# Tuning an antibody Fv against a HeH/LEM domain-containing protein

The surface this Fv covers on its target, a HeH/LEM domain-containing protein, consists of short helices and the loop between them. Glutamates are plentiful here, mixed with hydrophobic side chains and exposed backbone.

Target: MIYKNTTTGAVIVTDAKITGGDWELVKEKDVPKTPTVPELKSMLTELGIEFNPKANKEELLQLYQESQNLNEEE

Starting Fv: VH: QVQLQESGPGLVKPSQTLSLTCSFSGFSLSTPGMAVGWIRQPSGKGLEWLAYILWNDRKFYNPSLKSRLTISKDTSKNQVSLKITSVTAADTAVYFCARSRPMEETYWGQGTLVTVSS VL: DIQMTQSTSSLSASVGDRVTITCRASQRILNLLAWYQQKPGKAVKLLIYYASNLASGVPSRFSGSGSGTDYTLTISSLQQEDFATYFCQQRYLGLWTFGQGTKLEIK

All structures here are predicted, and effects on binding are computed from the modelled interfaces, not measured. Binder residues carry HC (heavy chain) or LC (light chain), and unprefixed residues are the target's. Numbering is sequential along each chain.

At the start, HC W55 lies against E46, while HC P102 and HC M103 cover T45, G48, F51 and P53. The light chain surrounds E50 and reaches along the helix bearing E59, L63 and E66.

## 1. HC R58S/M103T and LC G94S

For binding to the target, these mutations are predicted to be detrimental. In the parent sequence, HC M103 rests on F51 and P53, while HC R58 only grazes L47 and LC G94 grazes I49. Threonine may be too short to replace methionine, but the design has no reliable pose to check this against. The parent sequence stays.

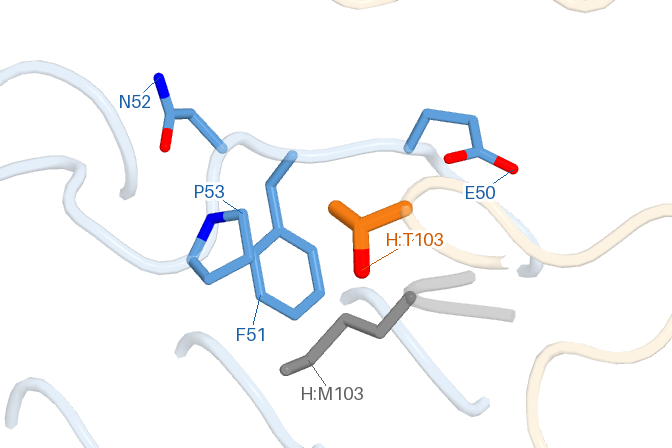
HC M103T laid onto the earlier pose, with the old side chain gray, the new one orange and target E50, F51, N52 and P53 blue. The close-ups each come from a single predicted structure, whose polar contacts are dashed; the text follows the consensus of the predictions, so the two can differ.

## 2. HC F60R/T106I and LC S52D

The modelled effect on the target: probable improvement. HC F60, in CDR-H2, has no stable partner, whereas arginine hydrogen-bonds to the backbone of L47 and G48 and forms a salt bridge with E72. Its long, positive side chain suits both carbonyls and carboxylates. The other mutated positions make no lasting contact, so arginine is the likeliest contributor, though it is not tested alone. All three mutations carry forward.

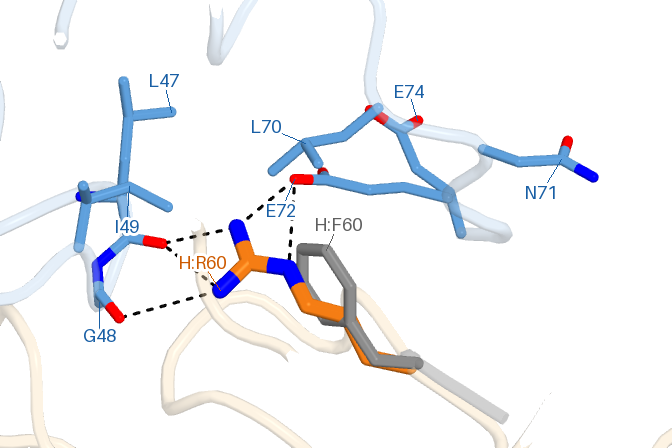
HC F60R with target L47, G48 and E72.

## 3. HC G33N/R60F/S100T

On this prediction, these mutations would make binding weaker. The restored phenylalanine leans on I49 but cannot replace arginine's bonds to L47, G48 and E72, which plausibly explains the drop. The other mutations give up only glancing contacts, though HC P102 also leaves T45 and G48. The design is dropped.

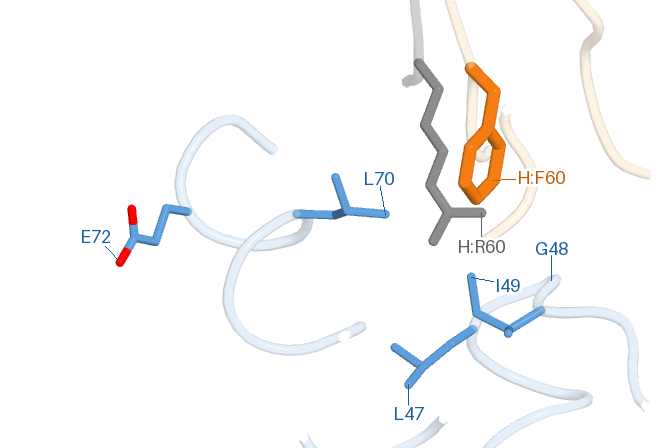
HC R60F with target L47, G48, I49 and E72.

## 4. HC R58N/Y61K and LC Y92K

For binding, this set is computed to be about neutral. HC R58 trades salt bridges with E72 and E74 for an asparagine hydrogen bond to E72, and HC K61 reaches the E74 backbone. LC Y92K gives up packing on L63 and the hydrogen bond to E66. Gains and losses may cancel, and the parent sequence is unchanged.

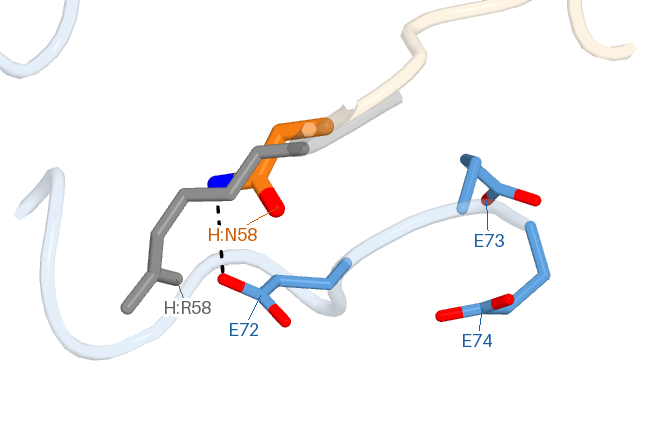
HC R58N with target E72, E73 and E74.

## 5. HC P102S and LC R91Q/G94L

The predicted result on the target: probable impairment. Serine loses the proline's contacts with T45, G48 and I49, and LC Q91 stays against E50 without a salt bridge. LC L94 adds contacts with I49, L70 and E72, while HC M103 leaves F51 and P53. With so much rearranged, no single cause stands out. Nothing is kept.

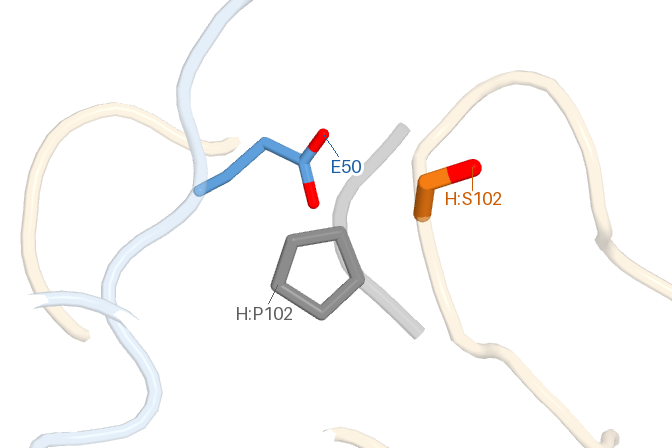
HC P102S near target E50, with the old binder laid onto the new pose.

## 6. HC L54F/S100D and LC Y92L

As modelled, these mutations would make binding much weaker. In the parent sequence, HC L54 touches L47, HC S100 sits near E50, and LC Y92 engages L63 and E66. The design cannot be placed with confidence. Aspartate might repel E50, and leucine cannot make tyrosine's hydrogen bond, but the blame cannot be divided. The parent sequence stays.

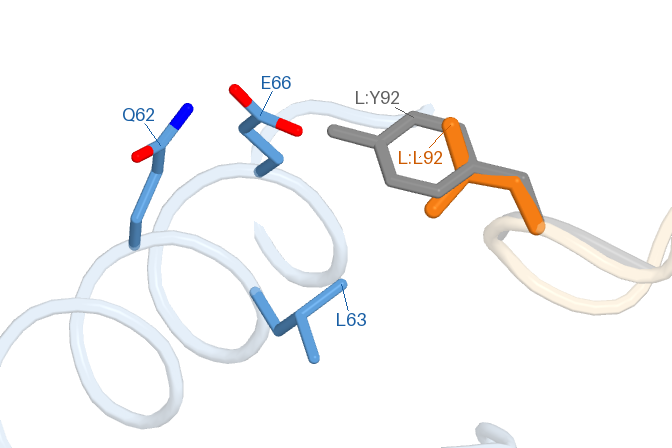
LC Y92L with target Q62, L63 and E66.

## 7. HC D57K and LC L30Y/L32K

For binding, this combination is predicted to be strongly detrimental. The original CDR-L1 leucines supply nonpolar packing, LC L30 against E59 and L63 and LC L32 against E50 and F51. HC D57 only brushes E73 and E74. No dependable pose emerges and the design is discarded, suggesting that extra positive charge is not enough even on an acidic target.

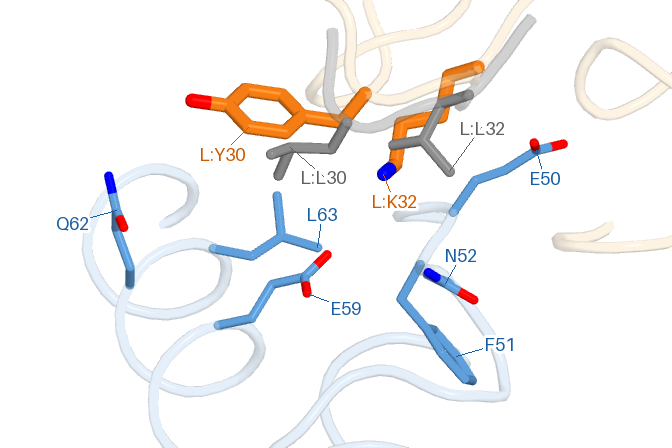
LC L30Y/L32K with target E50, F51, E59 and L63.

## 8. LC N31Q/L32Y/R91H

The computed effect on the target: probable impairment, and a large one. LC Y32 hydrogen-bonds to E59 and the N52 backbone, but takes over the E59/L63 patch from LC L30. LC H91 lacks the E50 salt bridge, and LC Q31 loses a faint contact with N52. The bulky tyrosine may gain contacts only at its neighbour's expense. None of this carries forward.

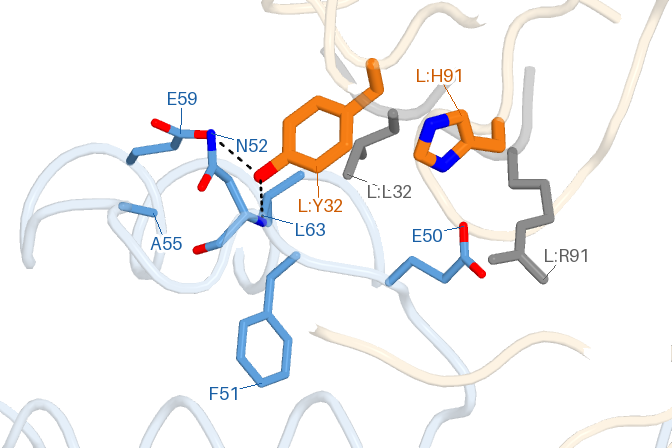
LC L32Y/R91H with target E50, F51, N52, E59 and L63.

## 9. HC L54V/R58Y and LC Y92N

On this prediction, the mutations would weaken binding sharply. The parent sequence uses HC L54 against L47, HC R58 for salt bridges to E72 and E74, and LC Y92 against L63 and E66. Removing a charge while shrinking two side chains could loosen both chains' hold, although no trustworthy pose confirms it. The design is dropped.

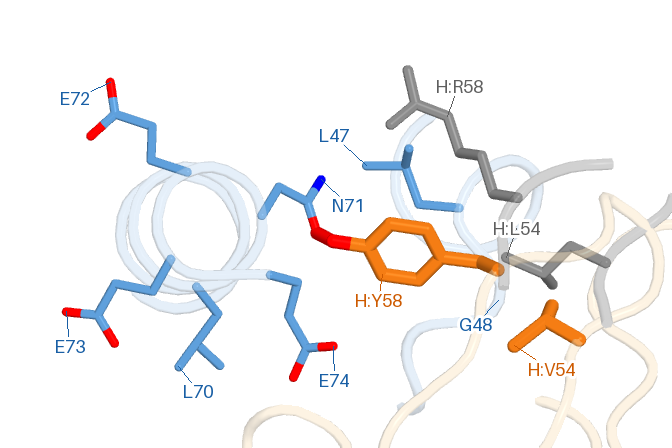
HC L54V/R58Y with target L47, G48, E72 and E74.

## 10. HC P102G

For binding to the target, HC P102G is predicted to be beneficial. Glycine gives up the proline's packing on T45, G48 and I49 and merely skims E50. HC M103 also leaves F51 and P53. In CDR-H2, however, HC N56 and HC R58 replace HC W55 in bonding to the E46 backbone, and HC N56 bonds to its side chain too.

A smaller, more flexible CDR-H3 residue probably lets the neighbouring loop settle differently. Serine caused some similar shifts in design 5, where the accompanying mutations may have masked a benefit. This becomes the parent sequence.

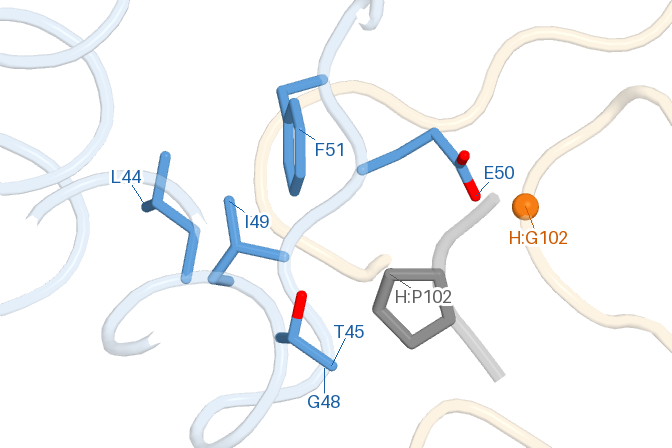
HC P102G with target T45, G48, I49 and E50.

## 11. HC L54N/R60W and LC Y50T

The modelled result on the target: probable severe impairment. LC Y50 normally lies along E50 through P53, hydrogen-bonding to E50 and the F51 backbone, a span threonine is unlikely to cover. The set also replaces HC L54 at G48 and the arginine that ties L47, G48 and E72 together. Without a credible pose, any of these could be responsible. The parent sequence stays.

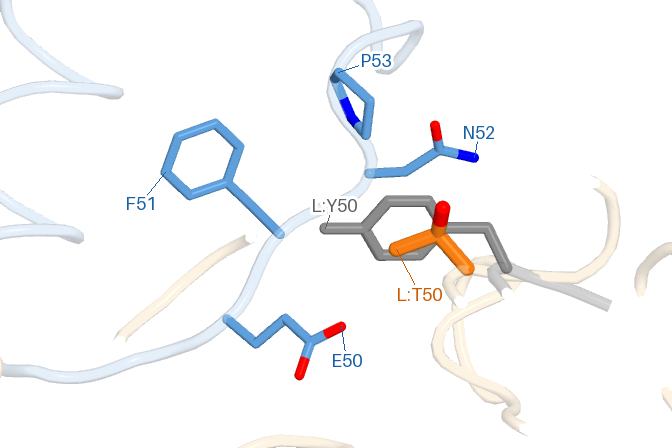
LC Y50T with target E50, F51, N52 and P53.

## 12. HC Y52V/N56H/D57K

As computed, these mutations would make binding weaker. Histidine keeps the hydrogen bond to the E46 backbone but not to its side chain, and HC R58 loses its own bond to E46. HC V52 drops a slight contact with G48, and HC K57 hardly reaches E74. A thinner network around E46 is a reasonable explanation. The design is set aside.

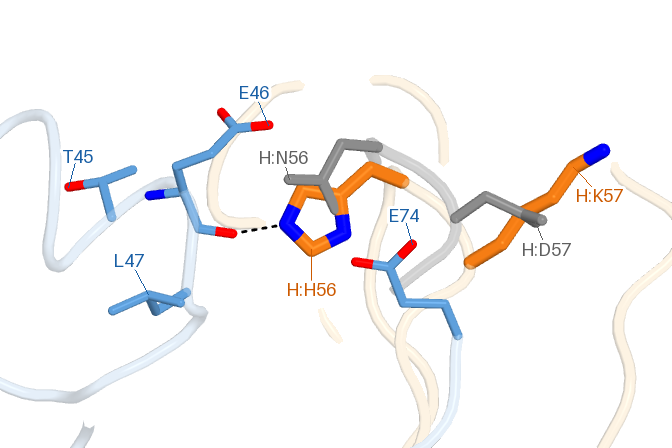
HC N56H/D57K with target T45, E46, L47 and E74.

## 13. HC Y52W/L54F and LC R91A

For binding, this set is expected to be beneficial. HC F54 sits on G48 as leucine did, HC W52 has no persistent contact, and LC A91 touches E50 without the former salt bridge. Elsewhere, framework HC K66 bonds to the N71 backbone, and LC Y92 adds a hydrogen bond to Q62 and packing on E66.

Contacts at the mutated sites do not explain the gain. It does suggest that the E50 salt bridge is dispensable, and that HC L54F need not be what sank design 6. All three mutations join the parent sequence.

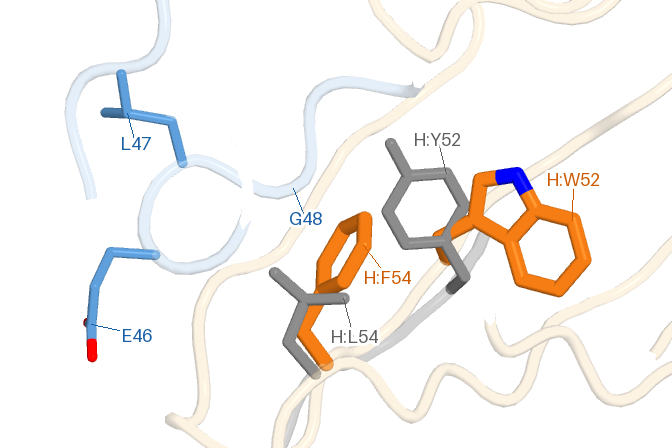
HC Y52W/L54F with target E46, L47 and G48.

## 14. HC K59R and LC Y50W/Y92L

The predicted effect on the target: probable major impairment. LC W50 still hydrogen-bonds to E50 but loses F51, and LC L92 keeps only a trace of contact with L63. HC R59 gains backbone bonds to E73 and E74, while CDR-H2 loses some bonds to E46. Gains at the target's tail apparently cannot offset these central losses. Nothing is kept.

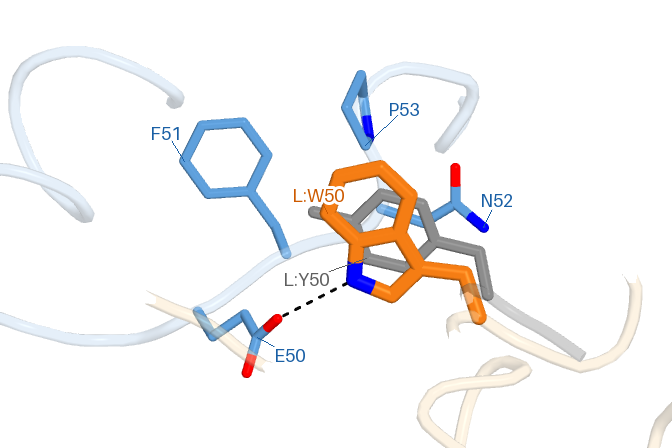
LC Y50W with target E50, F51, N52 and P53.

## 15. HC N56R/R58W and LC L30H

On this prediction, these mutations would make binding far weaker. HC R56 swaps asparagine's hydrogen bonds for a salt bridge with E46. HC W58 keeps the E46 backbone bond but cannot pair with the charge of E72, and LC H30 moves from E59 and L63 to Q62. The new salt bridge seems a poor trade for these losses. The parent sequence stays.

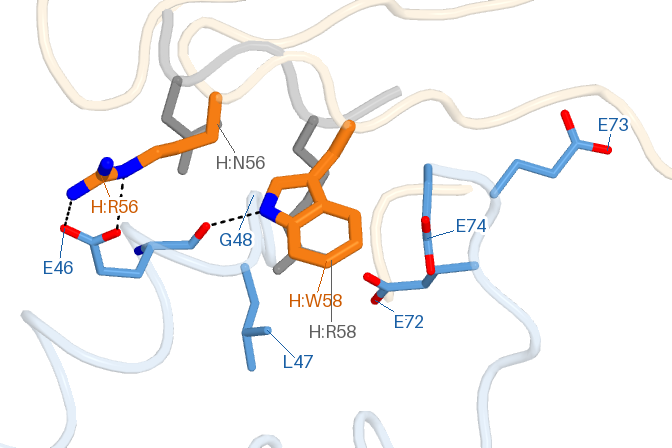
HC N56R/R58W with target E46, L47 and E72.

## 16. LC Y92L

For binding to the target, LC Y92L is predicted to be detrimental. Tyrosine hydrogen-bonds to Q62 and E66 and lies against L63 and E66, whereas leucine scarcely meets L63. This isolated mutation suggests that the helix favors a ring with a polar tip over plain hydrophobic bulk. Design 4 lost this tyrosine at little net cost, possibly through compensation elsewhere. Tyrosine is retained.

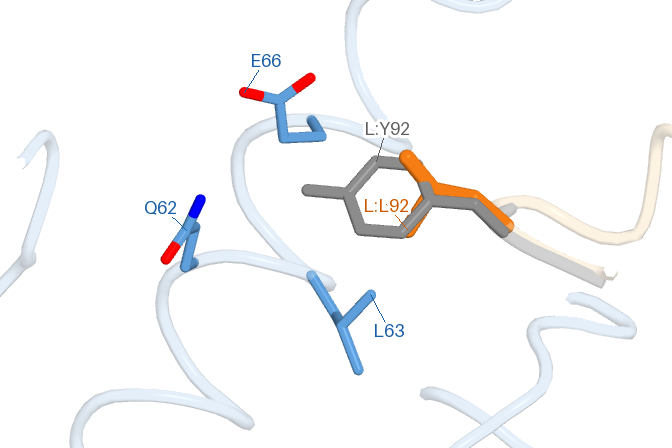
LC Y92L beside target Q62, L63 and E66.

## 17. HC F54I/D57N/R60S

The computed result on the target: probable impairment. Serine loses the arginine's bonds to L47, G48 and E72, presumably for lack of reach and charge, echoing design 3. Isoleucine only skirts T45 through G48, where phenylalanine rested on G48, and HC D57N makes no stable contact before or after. The parent sequence stays.

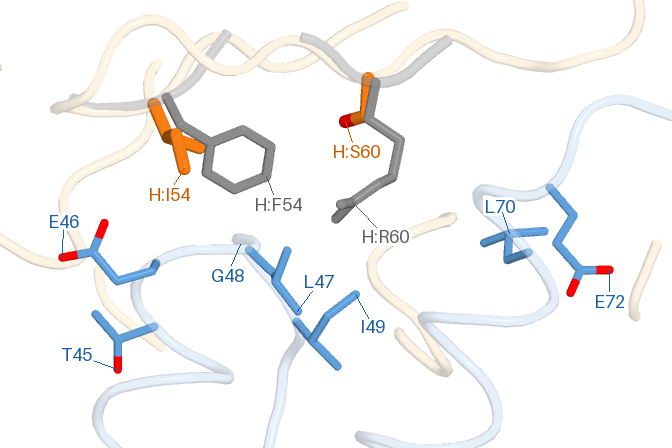
HC F54I/R60S with target L47, G48 and E72.

## What the predictions favor

The best sequence is design 13, carrying HC Y52W/L54F/F60R/P102G/T106I and LC S52D/R91A. It is predicted to bind far better than the start, with moderate confidence in its interface.

Final Fv: VH: QVQLQESGPGLVKPSQTLSLTCSFSGFSLSTPGMAVGWIRQPSGKGLEWLAWIFWNDRKRYNPSLKSRLTISKDTSKNQVSLKITSVTAADTAVYFCARSRGMEEIYWGQGTLVTVSS VL: DIQMTQSTSSLSASVGDRVTITCRASQRILNLLAWYQQKPGKAVKLLIYYADNLASGVPSRFSGSGSGTDYTLTISSLQQEDFATYFCQQAYLGLWTFGQGTKLEIK

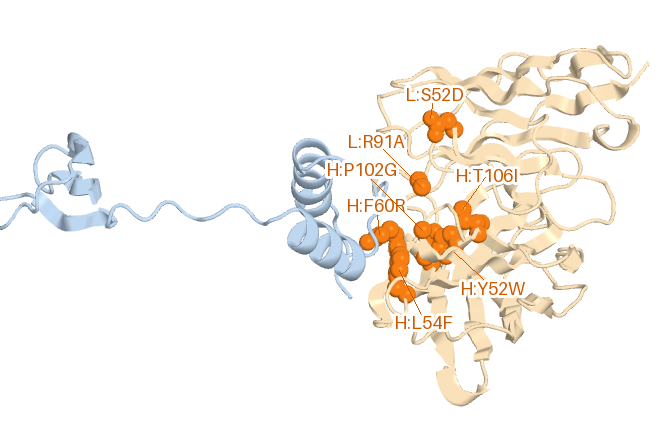
The final complex, with the target pale blue, the binder pale orange and side chains that differ from the start as orange spheres.

On the heavy chain, the predictions favor hydrogen-bond donors facing the exposed backbone of E46 through G48: HC N56, HC R58 and HC R60, with the arginines also pairing with E72. HC F54 and HC W55 add aromatic packing alongside. In CDR-H3, HC G102 is preferred to proline, the only gain isolated by a single mutation.

On the light chain, they favor tyrosines that both pack and hydrogen-bond, LC Y50 on the E50 to P53 loop and LC Y92 on the Q62/L63/E66 helix. LC L30, LC L32 and LC L93 supply the surrounding nonpolar contact, and the small LC A91 suffices beside E50.

The models argue against trading away those tyrosines or the CDR-H2 arginines, putting bulky or charged residues in place of the CDR-L1 leucines, and adding positive charge without a partner in reach. Most of these warnings come from combined mutations, so they are less certain for any one position.